The binder covers a patch of a CULT domain-containing protein from Alphaproteobacteria where several strands meet their neighboring loops. The surface mixes aromatic and aliphatic side chains with exposed backbone and a few charged groups.

Target sequence: MLQTVGETETDIENATDDGIYCKACGEMVTRSRWRLSMDGHEHVVFNPAGVVFRILCFREAPGIAERGLPSAEFSWFKGYQWSIALCRGCGAHMGWRYMGESEPPIFFGLIKGTLTSSPGGAPGGAPGGKPKSDGRGGS

The starting design, an 85-residue minibinder: NSAEEEEFIAALKEYMPAATPEMLEAARKMFAVISEDDRRELIRLLEAKAEPQEVLELLSSIYERLGKNPKIKRFVVKFQAYMFQ

In silico complex, binder last:
């Protein structure tokens, strides 16, 4: 049995960036350390229109703004309702927030193509399915 | 009135071409209970091809103002699944 002794070097070295960012705007939306396995680390799912999503699961995603009402319609995770997960910085559709009565009671399913591990984000949005910022022109 | 409801359903079918009969029925039930001002604004947004988030904001506002009426909720849940699932 081994224990870490005292304050670890990780407290001082918190500059190790495990941040995960919105590819479109660079908002930090989650972290690698919050990655979660839901009977798998990556899920390939289809919506009713046949659009493919590759979903990574996280227990926390503070850069996400939740929208809409809880819904069971077409939920890909049995026993979970979902609401819309948008990037808090730019409003891009990044996936869904799931809530249920099982463990974990809450998690985030984020679309892999909307995420980057590069700080400051990459230009442009990733194609693939219907991720949408509000992109609305005019007034 | 039935002409305004027909205009609404036609606009909705253009906005959501794959809408199911169940979704259209939920839409009719919602339309029957909302105010004339809300009916006109909803039609205007649909005909203008407003972004789905803008339509969802109006629907959510109507839902809150009408005491969280279940006919409105039923449509909103289907709308958001169509647009964001």
């Amino acid at each position: 049995m081994l224990q870490t002794v005292g304050e670890t070097e990780t407290d001082i070295e918190n500059a190790t960036d495990d941040g995960i960012y919105c590819k479109a705007c660079g908002e930090m939306v989650t972290r690698s350390r919050w990655r979660l396995s839901m009977d798998g680390h990556e899920h390939v799912v289809f919506n009713p229109a046949g659009v493919v999503f590759r979903i990574l699961c996280f227990r926390e995603a503070p850069g996400i703004a939740e929208r809409g009402l809880p819904s069971a319609e077409f939920s890909w995770f049995k026993g979970y309702q979902w609401s819309i997960a948008l990037c808090r910085g730019c409003g891009a559709h990044m996936g869904w927030r799931y809530m249920g009565e099982s463990e974990p009671p809450i998690f985030f399913g984020l679309i892999k193509g909307t995420l980057t591990s590069s700080p400051g984000g990459a230009p442009g949005g990733a194609p693939g399915g219907k991720p949408k910022s509000d992109g609305r022109g005019g007034s | 009135n039935s002409a305004e409801e027909e205009e609404f359903i036609a606009a909705l079918k253009e906005y959501m071409p794959a809408a199911t009969p169940e979704m259209l029925e939920a839409a009719r039930k919602m339309f029957a209970v909302i105010s004339e001002d809300d009916r006109r604004e909803l039609i205007r947004l649909l005909e203008a091809k407003a972004e789905p988030q803008e339509v969802l904001e109006l629907l959510s506002s109507i839902y809150e103002r009408l005491g969280k009426n279940p006919k409105i909720k039923r449509f909103v849940v289907k709308f958001q699944a169509y647009m964001f699932q």

All structures and effects on binding here are computed, and none has been tested by experiment. The binder meets the target through helix 4, helix 5 and its final residue. Each round changes the incumbent, meaning the best design so far.

## Round 1: Gln53 to Arg

Binder Gln53, on helix 4, rests against target Leu86. Is the Arg variant predicted to bind less or more avidly than the starting design?

Result: About equally avidly, so the starting design remains the incumbent. Arg53 still meets Leu86, and binder Lys73 gains contact with target Leu69. The methylene stems of Gln and Arg probably serve equally well against a leucine.

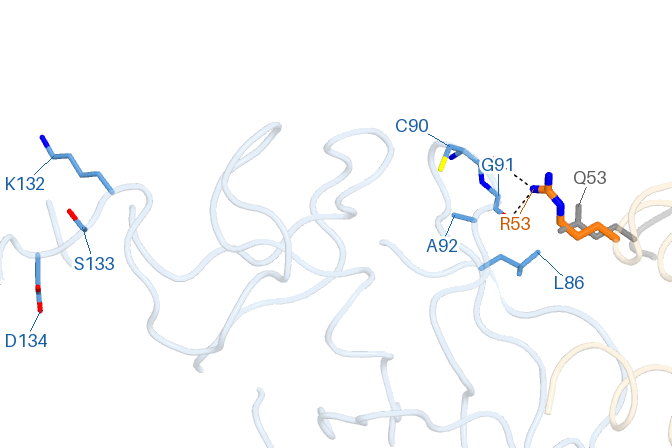
Gln53 to Arg, with the old side chain gray, the new one orange, and target residues including Leu86 and Gly91 blue. Throughout, dashed lines are the polar contacts of just the one model drawn; the description keeps to bonds found in a majority of the models.

## Round 2: Leu56 to Tyr, Val77 to His

Binder Leu56, on helix 4, lies against target Gly68, and Val77, on helix 5, against target Ser71. Is the design expected to bind worse with Tyr and His in their places?

Result: Yes, far worse, and both changes are dropped. The model finds no reliable placement for the binder. The rings may be too bulky so close to the target loop, but neither can be singled out.

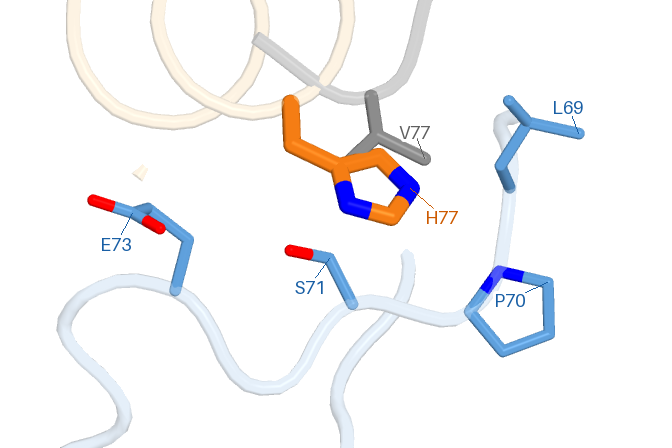
Val77 to His, with target Leu69, Pro70, Ser71 and Glu73.

## Round 3: Glu51 to Asn, Gln80 to Ile

Glu51, in a binder loop, only grazes target Asp134. Gln80, on helix 5, touches target Gly68, Leu69, Trp82 and Ile84 and hydrogen bonds to the Leu69 backbone. Is this variant expected to keep, gain or lose binding?

Result: Likely to lose a great deal, so the incumbent stays. No dependable complex emerges. Ile has no side-chain group for hydrogen bonding, a plausible cause, although Asn51 may contribute.

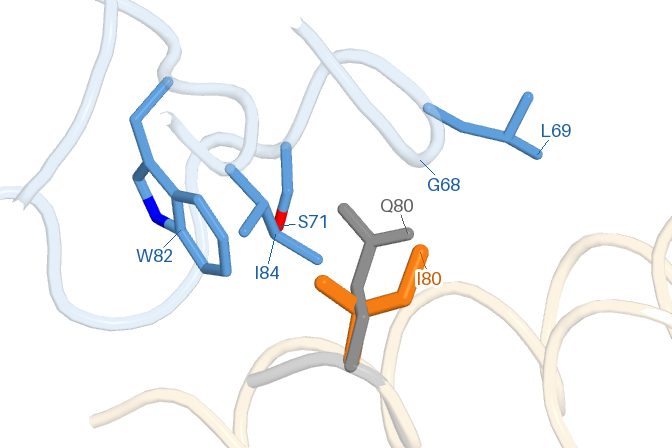
Gln80 to Ile, laid onto the earlier design's pose, with target Gly68, Leu69, Trp82 and Ile84.

## Round 4: Gln80 to Glu

This change keeps the shape of binder Gln80 but turns its amide, bonded to the backbone of target Leu69, into a carboxylate. Would the modeled variant bind better or worse than the incumbent?

Result: Worse, and it is set aside. Glu80 keeps the hydrogen bond and the contacts with target Gly68, Leu69 and Trp82, but loses Ile84. Holding a charge among such nonpolar neighbors is probably costly, since it must shed water.

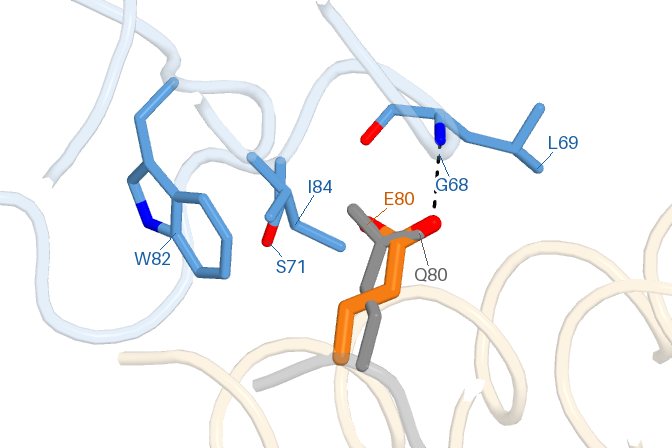
Gln80 to Glu, with target Gly68, Leu69, Trp82 and Ile84.

## Round 5: Gln80 to Leu

Here a hydrocarbon of similar size replaces binder Gln80 beside target Leu69 and Trp82. Should we predict less or more avid binding?

Result: Much less avid, and the change is discarded. The binder has no convincing position on the target. With only one change in play, this suggests that nonpolar bulk cannot replace the hydrogen bond to the target backbone.

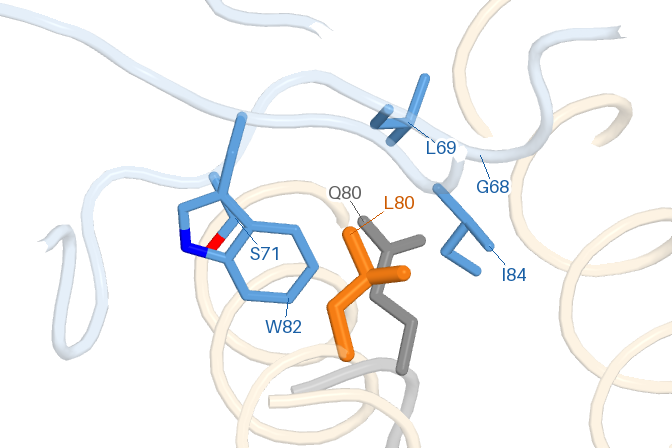
Gln80 to Leu, with target Gly68, Leu69, Trp82 and Ile84.

## Round 6: Gln80 to Trp, Met83 to Trp

Binder Gln80 touches both the target's Leu69 loop and its Trp82 strand, while Met83, a turn along helix 5, makes no lasting contact. Do two tryptophans make a worse predicted binder?

Result: Yes, a far worse one, and neither is kept. The model cannot settle on a bound arrangement. An indole may crowd the space at position 80, though its effect is not separated from that of Trp83.

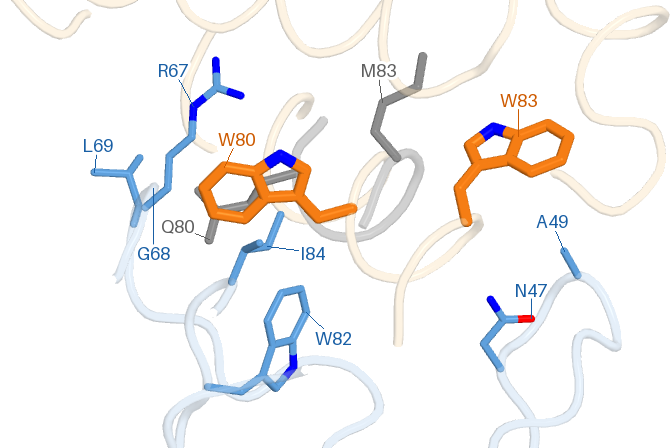
Gln80 to Trp and Met83 to Trp, with target Arg67, Leu69, Trp82 and Ile84.

## Round 7: Tyr63 to Met, Gln85 to Asp

Binder Tyr63, on helix 4, leans on target Leu69. The terminal Gln85 sits among target Phe74, Trp76 and Trp82, with hydrogen bonds to Asn47, Trp96 and the Phe74 backbone. Is binding likely to be kept, gained or lost?

Result: Likely lost, by a wide margin, and the incumbent stands. No trustworthy pose is found. A short, charged Asp seems ill suited to an aromatic pocket, but removing the Tyr63 ring could also matter.

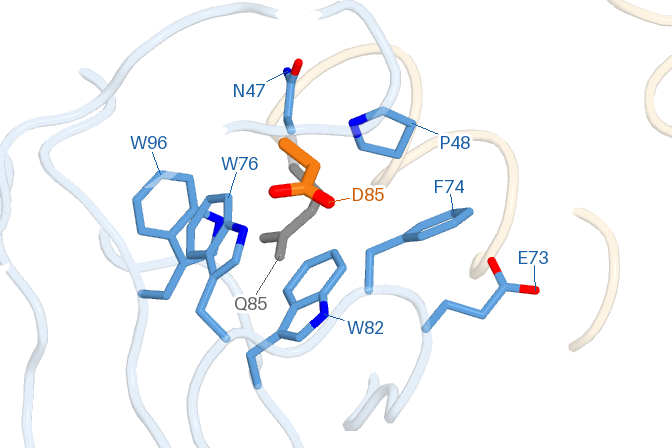
Gln85 to Asp, with target Asn47, Phe74, Trp76, Trp82 and Trp96.

## Round 8: Leu56 to Asn, Lys73 to Ala

Binder Leu56 covers target Gly68, and Lys73, on helix 5, just brushes target Leu69. Would predicted binding be better or worse with Asn and Ala?

Result: Far worse, so both are rejected. The binder's placement becomes uncertain, leaving no contacts to explain the result. Polar Asn may cover the glycine poorly or weaken helix 4, but Ala73 may share the blame.

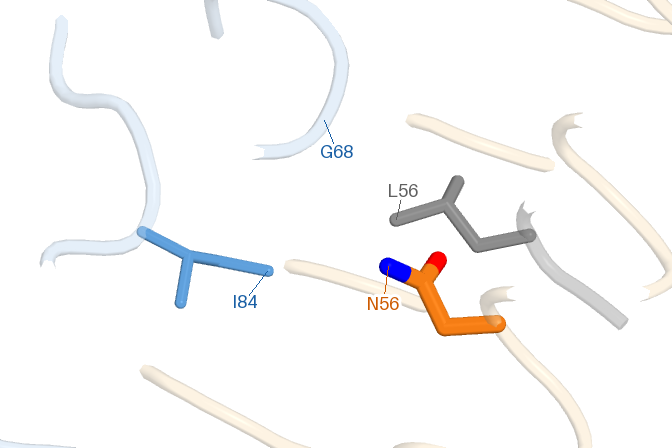
Leu56 to Asn, with target Gly68 and Ile84.

## Round 9: Gln80 to Arg

A longer, positive side chain replaces binder Gln80 amid target Gly68, Leu69, Trp82 and Ile84. Is the variant computed to bind less or more avidly?

Result: Less avidly, and Gln80 stays. Arg80 retains the Leu69 hydrogen bond and Trp82 contact, but the binder shifts, perhaps to accommodate its length. Binder Tyr63 and Val76 leave target Leu69, and binder Phe84 leaves target His93. New contacts from binder Ala18 and Tyr82 around target Ala49 apparently do not compensate.

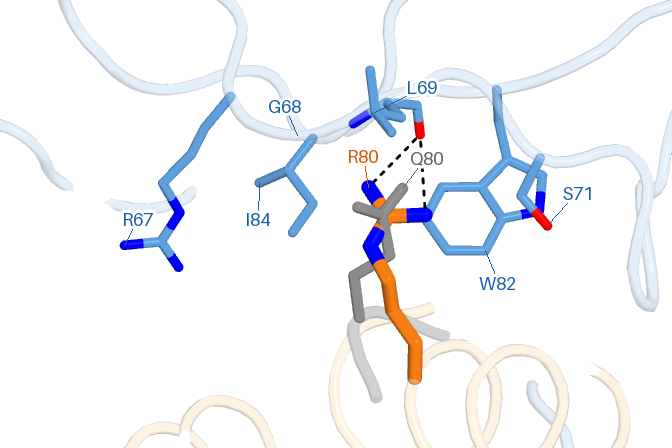
Gln80 to Arg, with target Arg67, Gly68, Leu69, Trp82 and Ile84.

## Round 10: Gln53 to Met

Binder Gln53, against target Leu86, trades its amide for a thioether. Is the design now a worse binder in the model?

Result: No, it is predicted to bind better and becomes the incumbent. Met53 keeps Leu86 and also reaches target Arg67 and Ile84. A flexible, nonpolar side chain probably fits these strand residues better than the polar tip of Gln or Arg.

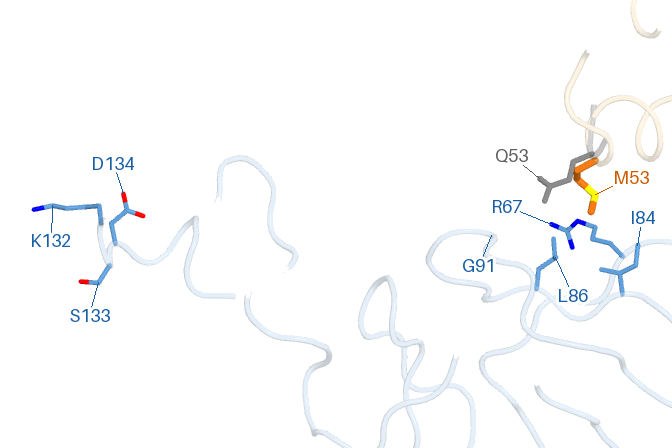
Gln53 to Met, with target Arg67, Ile84 and Leu86.

## Round 11: Lys78 to Asn, Gln85 to Met

Binder Lys78, on helix 5, forms a salt bridge with target Glu73, and Gln85 occupies the target's aromatic pocket. Should we expect this pair of changes to keep, gain or lose binding?

Result: Likely to keep it, and the incumbent is unchanged. Asn78 makes no stable contact. Met85 retains the bond from its backbone to target Asn47 and lies against Phe74, Trp76, Trp82 and Trp96. Nonpolar contact may replace the lost side-chain hydrogen bonds, or the two changes may offset each other.

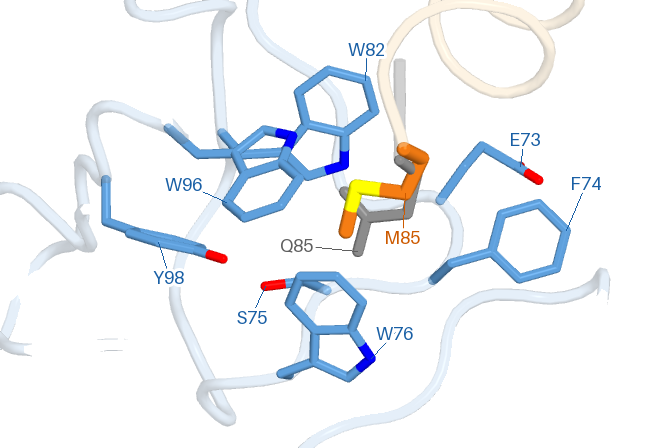
Gln85 to Met, with target Phe74, Trp76, Trp82 and Trp96.

## Round 12: Val77 to Met

In the incumbent, Val77 touches target Ser71 and Glu73. Would the Met variant be expected to bind better or worse?

Result: Worse, so Val77 remains. Met77 meets Ser71 but no longer Glu73. Compact valine may fit this loop more snugly than a long, mobile chain.

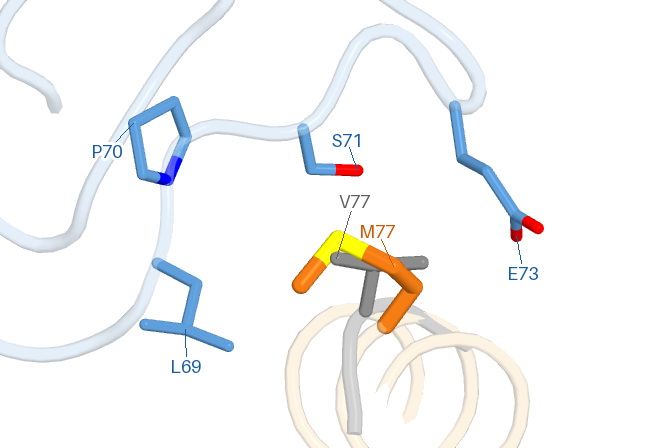
Val77 to Met, with target Leu69, Pro70, Ser71 and Glu73.

## Round 13: Lys73 to Ile

Binder Lys73 makes only glancing contact with target Leu69 and Pro70. Does Ile make predicted binding less or more avid?

Result: Less avid, and the change is dropped. Ile73 does settle against Leu69, so the contacts do not explain the loss.

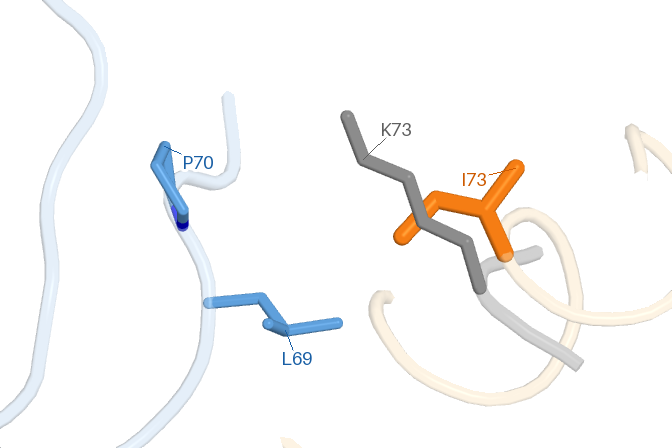
Lys73 to Ile, with target Leu69 and Pro70.

## Round 14: Val77 to Gln, Gln80 to Glu

Binder Val77 sits by target Ser71 and Glu73, while Gln80 bonds to the backbone of target Leu69. Is the design predicted to bind worse after both changes?

Result: Yes, far worse, and the incumbent holds. Gln77 hydrogen bonds to the backbone of target Pro70 but loses Glu73, and Glu80 again keeps its bond while losing target Ile84. Glu80 alone cost less in round 4, hinting that Gln77 adds harm, although the incumbent then was different.

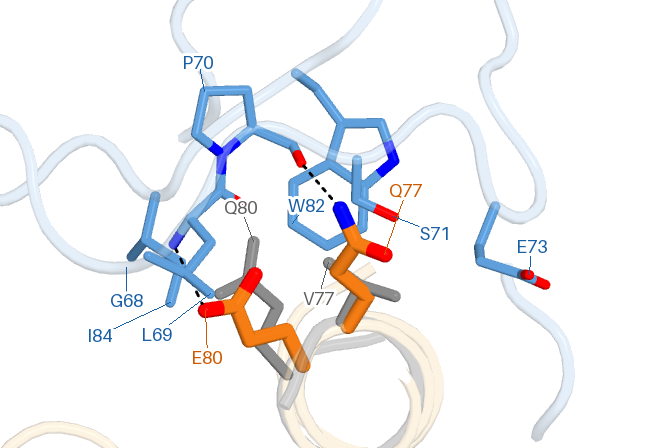
Val77 to Gln and Gln80 to Glu, with target Leu69, Pro70, Ser71, Glu73 and Ile84.

## Round 15: Ser60 to Glu, Ala81 to Leu

Binder Ser60, on helix 4, has no regular partner on the target. Ala81, on helix 5, touches target Glu73, Phe74 and Trp82. Is the variant expected to keep, gain or lose binding?

Result: Likely to gain, and both changes join Met53 in the new incumbent. Glu60 forms a salt bridge with target Arg67 and a hydrogen bond to the Gly68 backbone, while Leu81 lies against target Pro48 and Trp82. Binder Lys73 gains target Leu69, Met53 loses target Ile84, and Gln85 now rests on target Trp96 without a hydrogen bond. Charge pairing, added nonpolar bulk or both could explain the gain.

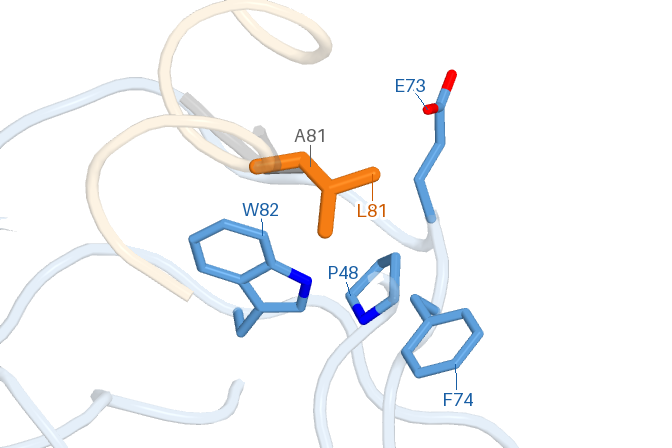
Ala81 to Leu, with target Pro48, Glu73, Phe74 and Trp82.

## Round 16: Phe84 to Asn

Binder Phe84, at the end of helix 5, presses on target Ile84, and its backbone hydrogen bonds to target His93 and Trp96. Would modeled binding be better or worse with Asn?

Result: Far worse, so Phe84 stays. Asn84 touches Ile84 and bonds to His93, but the original backbone bonds disappear. Binder Gln85 also loses its bond to target Phe74 and its contacts with Trp82 and Trp96. The ring may help seat the binder's terminus in the pocket.

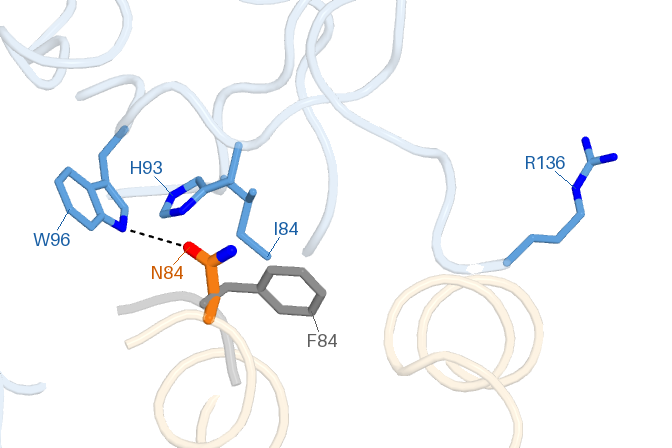
Phe84 to Asn, with target Ile84, His93, Trp96 and Arg136.

## Round 17: Glu57 to Arg, Phe84 to Leu

Binder Glu57, on helix 4, lightly touches target Arg67, and Phe84 engages target Ile84, His93 and Trp96. Is the variant predicted to bind less or more avidly?

Result: Much less avidly, and neither change is kept. Arg57 brings its positive charge close to that of Arg67. Leu84 still meets Ile84 but lacks the backbone hydrogen bonds. Repulsion, loss of the ring or both probably outweigh new contacts from binder Lys78 and Tyr82.

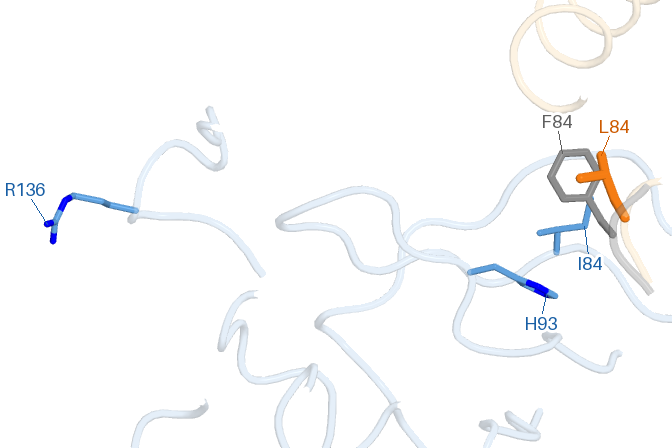
Phe84 to Leu, with target Ile84, His93 and Arg136.

## What this target wants

The best design comes from round 15. It carries Gln53 to Met, Ser60 to Glu and Ala81 to Leu, and is predicted to bind far better than the start, with a confidently modeled interface.

Final sequence: NSAEEEEFIAALKEYMPAATPEMLEAARKMFAVISEDDRRELIRLLEAKAEPMEVLELLESIYERLGKNPKIKRFVVKFQLYMFQ

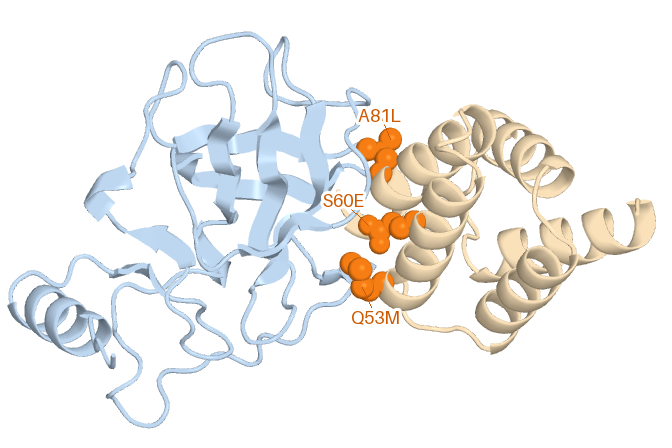
The final complex, with the target pale blue, the binder pale orange and the side chains that differ from the start as orange spheres.

The predictions favor an interface built around binder Gln80, Phe84 and residue 85. Position 80 does best with a neutral amide that bonds to the backbone of target Leu69. Position 84 favors an aromatic ring against target Ile84. Position 85 fills the aromatic pocket with Gln, and Met appears acceptable.

Around this core, the models favor nonpolar Met53 by target Leu86 and compact Val77 by target Ser71. Acidic Glu60 facing target Arg67 and nonpolar Leu81 against target Pro48 and Trp82 are supported as a pair. Binder Leu56 and Tyr63 seem worth keeping over the target's Gly68 and Leu69, though neither was changed alone, while the Lys78 salt bridge may be dispensable.

The predictions argue against charged or purely nonpolar side chains at binder position 80, longer ones at 77, Asn at 84 and Ile at 73. On the weaker evidence of paired changes, they also discourage Asp in the aromatic pocket and a positive charge beside target Arg67.